# Substitutions in a minibinder against a tRNA sulfurtransferase

A methionine sits amid the target's binding site, on a helix whose neighbouring leucines and isoleucine form a nonpolar patch. The target is a partial sequence of tRNA sulfurtransferase from Candidatus Erwinia haradaeae, and the binder is an 84-residue minibinder. All structures and binding outcomes here are computed predictions, with no measurements behind them.

Target sequence: MPYIHQTVLYNDKKIKEIKNITNVKAYGPQYVVLDIRAPDEQKQHPLSLDNMLVKSLPFYKLSSQFSTLDQKKYYLLYCEHGIMSRLQTILLNEKGFKNVQAYRSTKK

Starting binder: SEPDFVTSVDIQELARAFKIYIQEKQKRGVLNPEEIKEFIEILKELLKQKGIDEELRKSIEKFLKELEELLEKAEKKSSSDSSQ

Modelled complex:
Amino acid sequence: MPYIHQTVLYNDKKIKEIKNITNVKAYGPQYVVLDIRAPDEQKQHPLSLDNMLVKSLPFYKLSSQFSTLDQKKYYLLYCEHGIMSRLQTILLNEKGFKNVQAYRSTKK
Amino acid sequence: SEPDFVTSVDIQELARAFKIYIQEKQKRGVLNPEEIKEFIEILKELLKQKGIDEELRKSIEKFLKELEELLEKAEKKSSSDSSQ
């Protein structure tokens, strides 16, 4: 298998990660990809998705700025390896935000 | 077809990977105070989790102290400059 499937029980909760977005129309305009990488990483490896909104919001600004985003939308947190995006999902979930999921694109 | 949901990794492995991530960021460039503050917040949350063994927990606590000292030094220098 090209990926590792693991379960983390967080007070018996699982942390979800969207691995691939193959049907962009199924997500609709209510889904926004947040590129949470530091600015220098974003410059070195620009993220472009043809049919998804991508906004930049570096990880160190999430705690202070996530509540200012449109809360009727769902935010897919992108980073290169899924480490920061999953950690930030944990932090945001602990703060009561549920409209967020980690996102990792397929590598190859 | 439907997108795949991948349930997140073992908290032990995520914490280990995060520590390595921070160390590599330190080697590559300058960590600004905002980044250090967020790393500290994440590490404190990880220490609340029950899935981290004692050896890794102690390693995180030591690393957290190092980051807190680094942040204090950066903020003290900034505050001193402002009071001039």

Initially, the binder's first helix lays Leu14, Ala17, Phe18 and Tyr21 over the patch around target Ile83, Met84 and Leu87. Its second helix covers part of that patch and extends to target Phe59, Tyr60 and Leu91. Each variant is made from, and compared with, the working design, meaning the best so far.

## Val9 to Met and Glu34 to Asp

If Val9 to Met and Glu34 to Asp are introduced, binding is predicted to weaken sharply. Binder Val9, in the N-terminal loop, has no lasting contact, while Glu34 on the second helix rests against target Tyr60. The shorter aspartate may fall short of that ring, but the variant cannot be placed reliably and neither substitution is isolated.

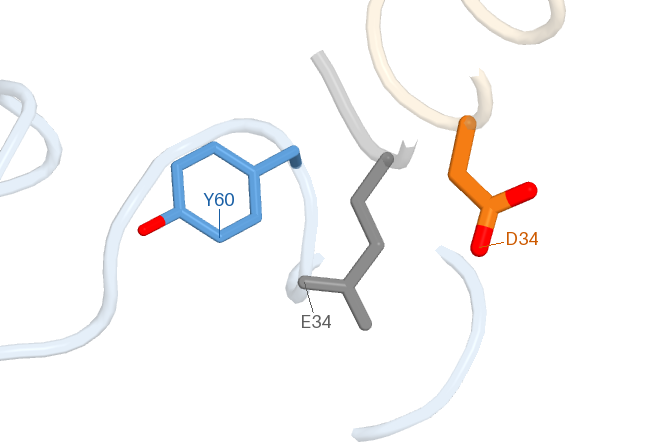
Glu34 to Asp near target Tyr60, overlaid on the earlier pose, with the old side chain gray, the new one orange and target residues blue. Here and below, any dashes link polar atoms that lie close in one sampled model; the text follows the consensus of the predictions, so the two can differ.

## Ser8 to Phe and Val9 to His

Ser8 to Phe with Val9 to His is computed to be strongly unfavorable for binding. Both put rings at binder loop positions that had no persistent hold on the target. No dependable pose emerges, and the contacts do not explain the loss.

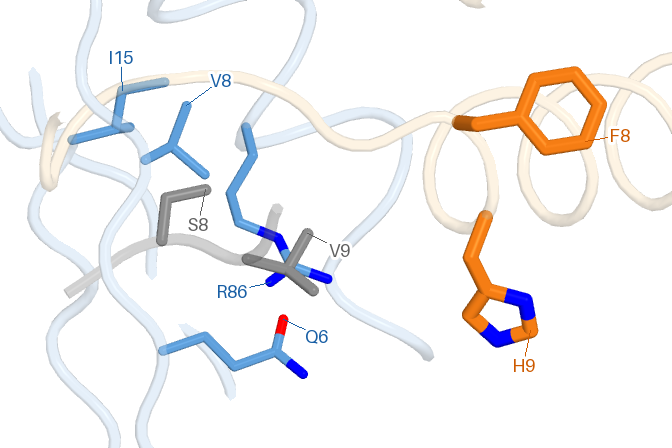
Ser8 to Phe and Val9 to His on the earlier pose, with target Gln6, Val8, Ile15 and Arg86.

## Val6 to Trp

Under Val6 to Trp, the modelled interaction is strongly disfavored. This binder loop valine only grazes target Ile15. The bulky indole may be hard to accommodate, though the variant's placement is too uncertain to tell.

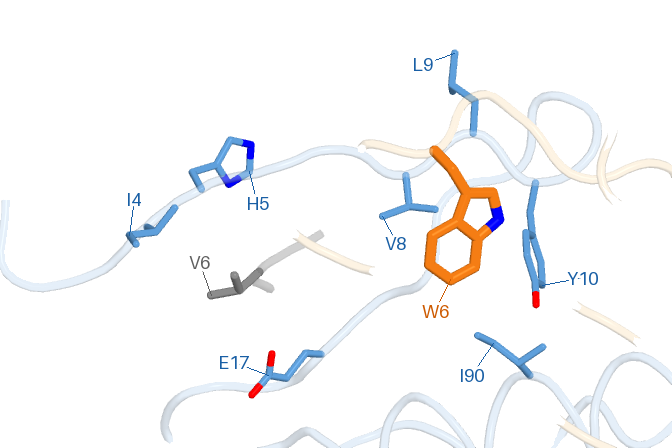
Val6 to Trp on the earlier pose, near target Ile4, Val8, Tyr10 and Ile90.

## Thr7 to Arg

The affinity of the Thr7 to Arg variant is estimated to be far below that of the working design. Binder Thr7 lies against target Lys14, so arginine could bring two positive charges together. Without a reliable pose, that remains an inference.

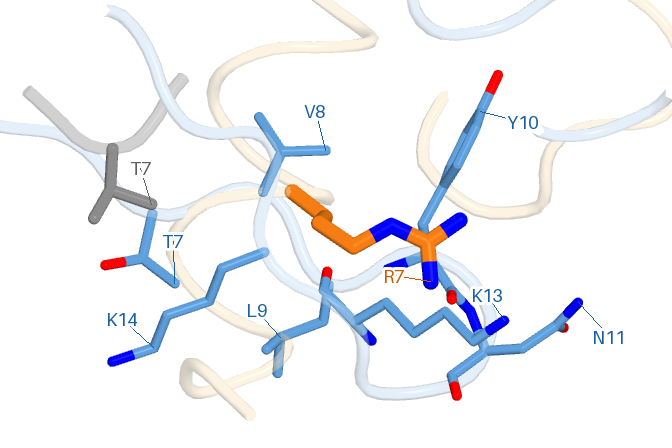
Thr7 to Arg on the earlier pose, near target Tyr10, Lys13 and Lys14.

## Val9 to Met and Ile11 to Leu

If Val9 to Met is paired with Ile11 to Leu, predicted binding drops steeply. Binder Val9 has no regular partner, and Ile11 on the first helix just brushes target Ile90. The complex becomes uncertain for reasons these sparse contacts do not reveal.

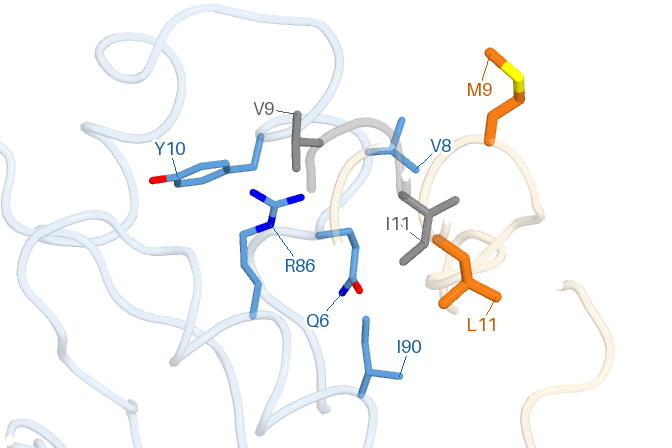
Val9 to Met and Ile11 to Leu, with target Val8, Tyr10, Arg86 and Ile90.

## Glu2 to Asn

Glu2 to Asn is predicted to be highly unfavorable. It removes a charge from the binder's tip, which has no sustained target contact. The resulting loss of a credible pose is unexplained.

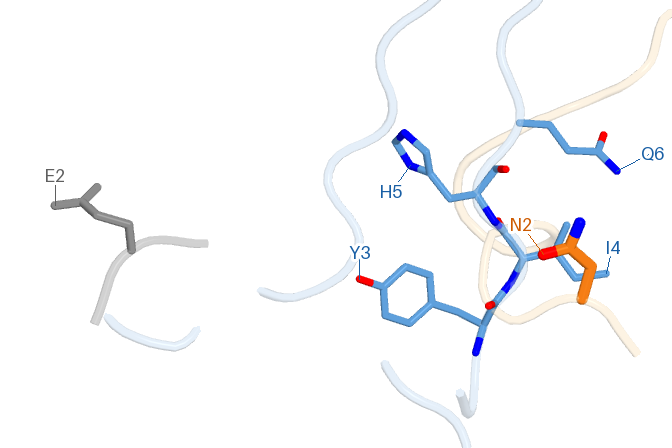
Glu2 to Asn on the earlier pose, beside target Tyr3, Ile4, His5 and Gln6.

## Asp10 to Ile and Leu46 to Asn

With Asp10 to Ile and Leu46 to Asn, the interaction is expected to be heavily disfavored. Binder Asp10 makes no stable contact, whereas Leu46 on the second helix meets target Leu87. A polar amide plausibly suits that greasy surface poorly, but the pose is unresolved and either substitution could be responsible.

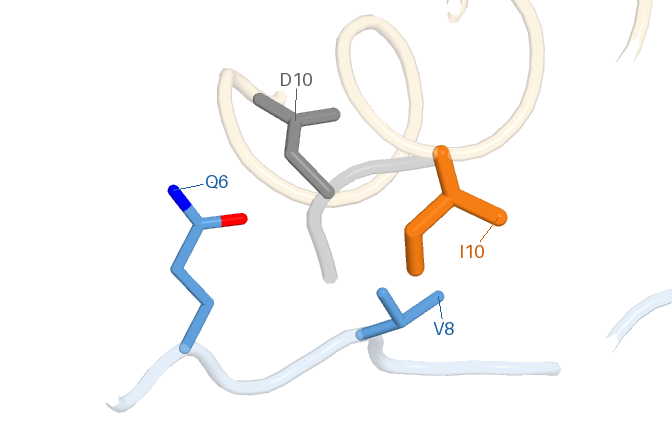
Asp10 to Ile on the earlier pose, near target Gln6 and Val8.

## Asp10 to Gly

The Asp10 to Gly variant's estimated affinity is much lower than the working design's, and its placement is uncertain. Binder Asp10 directly precedes the first helix, where aspartate often serves as a cap. Losing such a cap would fit both substitutions here, although the contacts offer no evidence. The starting binder remains the working design.

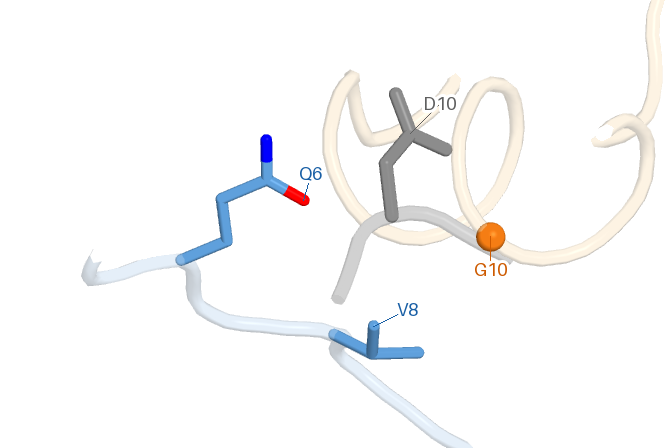
Asp10 to Gly on the earlier pose, near target Gln6 and Val8.

## Lys25 to Arg

If Lys25 to Arg is introduced, binding is predicted to improve. The lysine, on the binder's first helix, only skims target Ala38, whereas arginine forms salt bridges with target Asp40 and Glu41. Its broad guanidinium group probably suits these adjacent carboxylates. As the pose shifts, binder Tyr21 packs against and hydrogen-bonds to target Glu41, while binder Phe39 leaves target Met84. This variant becomes the working design.

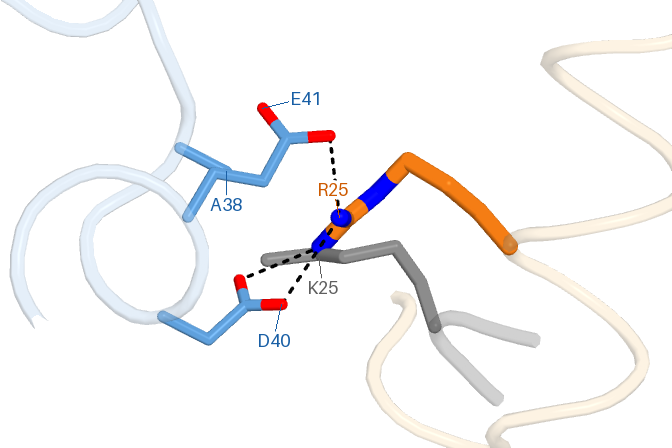
Lys25 to Arg, with target Ala38, Asp40 and Glu41.

## Glu13 to Asp and Phe18 to Ile

Glu13 to Asp with Phe18 to Ile is modelled as very unfavorable. On the binder's first helix, position 13 stays clear of the target, but Phe18 covers target Ile83, Met84 and Leu87, and isoleucine holds none of them. In the shifted pose, binder Tyr21 loses target Glu41 and Met84, although binder Phe39 regains Met84.

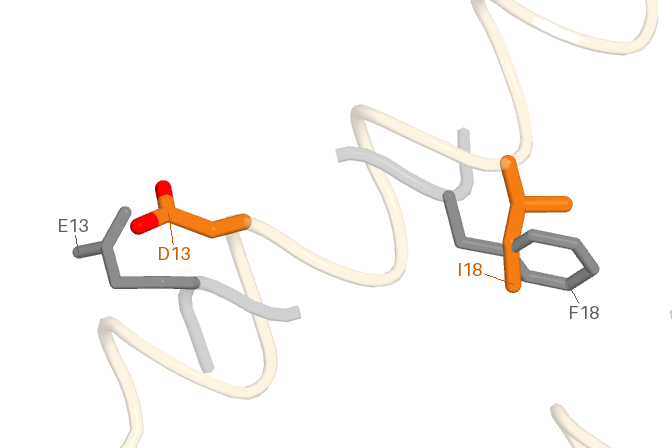
Phe18 to Ile and Glu13 to Asp, with the old binder laid onto the new pose and no target residue near enough to draw.

## Glu13 to Asp and Phe18 to Leu

Under Glu13 to Asp and Phe18 to Leu, the predicted interaction is essentially unaffected. Binder Asp13 again makes no lasting contact, while Leu18 keeps only target Leu87. The pose adjusts so that binder Thr7 hydrogen-bonds through its backbone to target Arg86, Val9 rests on that arginine, and Phe39 returns to target Met84.

Because both variants share Asp13, their difference traces to position 18, where leucine appears to reach the patch better than β-branched isoleucine. The working design keeps Glu13 and Phe18.

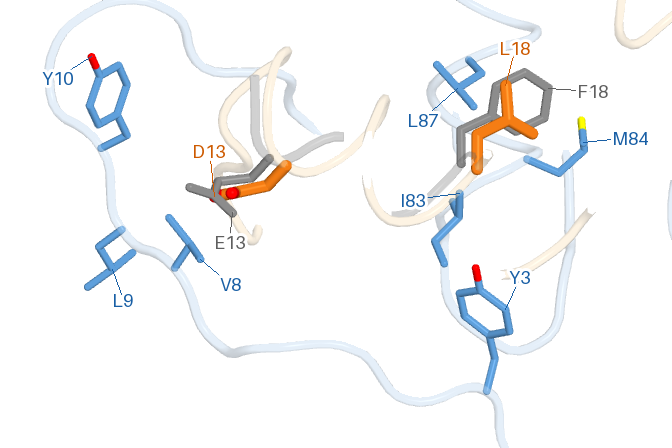
Phe18 to Leu and Glu13 to Asp, with target Ile83, Met84 and Leu87 among the residues drawn.

## Ile11 to Leu and Glu41 to Arg

The affinity of the variant combining Ile11 to Leu and Glu41 to Arg is estimated to exceed the working design's. Binder position 11 still just brushes target Ile90. On the second helix, binder Glu41 had come to only graze target Ser63, Leu91 and Lys95, and its arginine replacement hydrogen-bonds to target Gln88.

The pose moves, bringing binder Gln49 into a hydrogen bond with target Glu94 and binder Phe39 onto target Met84, which binder Tyr21 leaves. Arginine's reach may help, but neither substitution is tested alone. Both are carried forward.

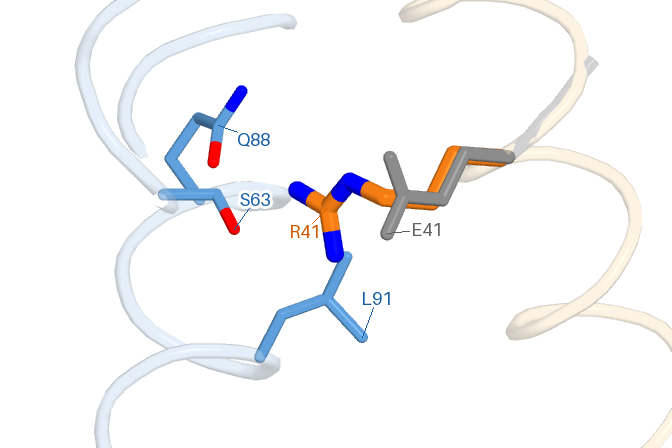
Glu41 to Arg, with the old binder laid onto the new pose, near target Ser63, Gln88 and Leu91.

## Val6 to Trp alongside Leu11, Arg25 and Arg41

If Val6 to Trp is introduced into this working design, binding is predicted to weaken. The binder's valine lightly touches target Lys16, Ile18 and Lys19, whereas tryptophan settles on target Leu87 and Ile90 and hydrogen-bonds to Glu94. Binder Tyr21 gains target Phe59, but binder Leu14 loses target Ile83 and Arg86, and Ala17 loses Ile83. The indole seems to gain its place at the first helix's expense, so Val6 stays.

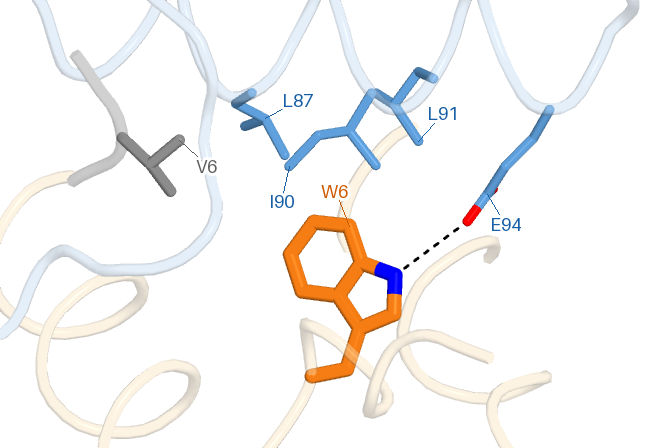
Val6 to Trp, with the old binder laid onto the new pose, near target Leu87, Ile90, Leu91 and Glu94.

## Tyr21 to Ala and Glu35 to Ile

Tyr21 to Ala with Glu35 to Ile is computed to be severely unfavorable, leaving no trustworthy pose. Alanine cannot supply binder Tyr21's hydrogen bond to target Glu41. Isoleucine removes binder Glu35's negative charge near target Asp40, but also reshapes a side chain lying against target Phe59 and Tyr60. Their separate effects are unknown.

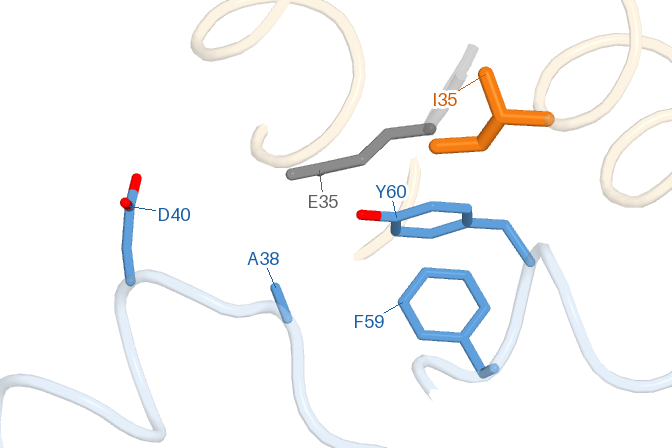
Glu35 to Ile, with target Ala38, Asp40, Phe59 and Tyr60.

## Ser8 to Lys

Under Ser8 to Lys, the modelled interaction is about unchanged. The binder's loop serine grazes target Lys16, and lysine finds no lasting partner. The pose shifts and binder Arg41 loses its hydrogen bond to target Gln88, suggesting that this bond is dispensable. Ser8 is retained.

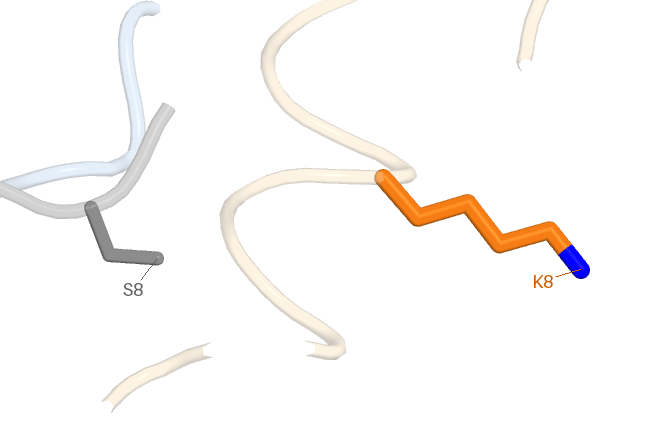
Ser8 to Lys, with the old binder laid onto the new pose and no target residue within drawing range.

## Arg25 to Ser and Glu38 to Asp

The affinity of the variant with Arg25 to Ser and Glu38 to Asp is estimated to fall far below the working design's. Serine cannot reproduce binder Arg25's salt bridges to target Asp40 and Glu41. Binder Glu38 lies against target Phe59 and Tyr60 and hydrogen-bonds to Gln88, which aspartate may be too short to reach. No reliable pose emerges, and the loss cannot be assigned to either alone.

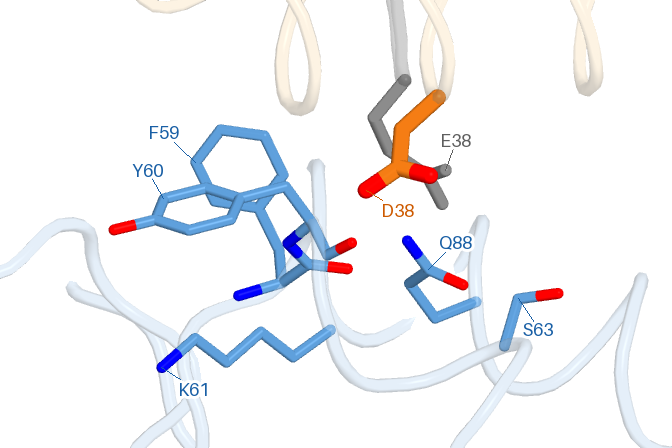
Glu38 to Asp on the earlier pose, with target Phe59, Tyr60, Ser63 and Gln88.

## What this target wants from a binder

The best design carries Ile11 to Leu, Lys25 to Arg and Glu41 to Arg. It has a confidently modelled interface and is predicted to bind far better than the starting binder.

Final binder: SEPDFVTSVDLQELARAFKIYIQERQKRGVLNPEEIKEFIRILKELLKQKGIDEELRKSIEKFLKELEELLEKAEKKSSSDSSQ

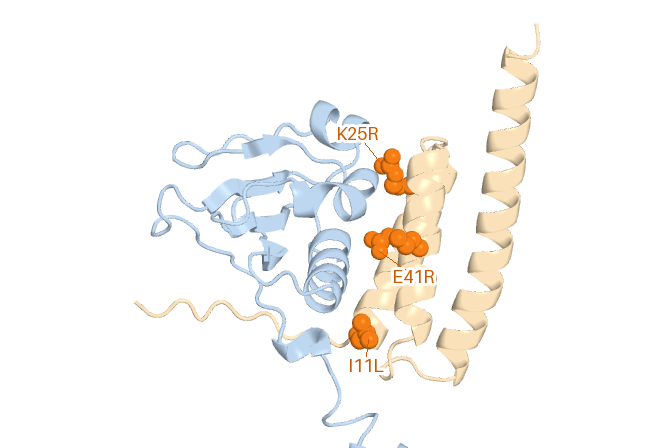
The final complex, with the target pale blue, the binder pale orange and the substituted side chains as orange spheres.

The predictions favor nonpolar side chains at binder positions 14, 17, 18, 39, 42 and 46, covering the patch around target Ile83, Met84 and Leu87. Position 18 accepts phenylalanine or leucine. At the patch's edge, they favor binder Arg25 facing target Asp40 and Glu41, with Tyr21 donating a hydrogen bond alongside. The binder's glutamates at 34, 35 and 38 lie against target Tyr60 and its surroundings, while Arg41, introduced together with Leu11, reaches target Gln88.

They argue against isoleucine at binder position 18, tryptophan at 6 and, on paired evidence only, shorter side chains at 21, 25, 34 and 38. The binder's N-terminal loop also calls for caution, since most substitutions there lower predicted binding even where it makes little contact.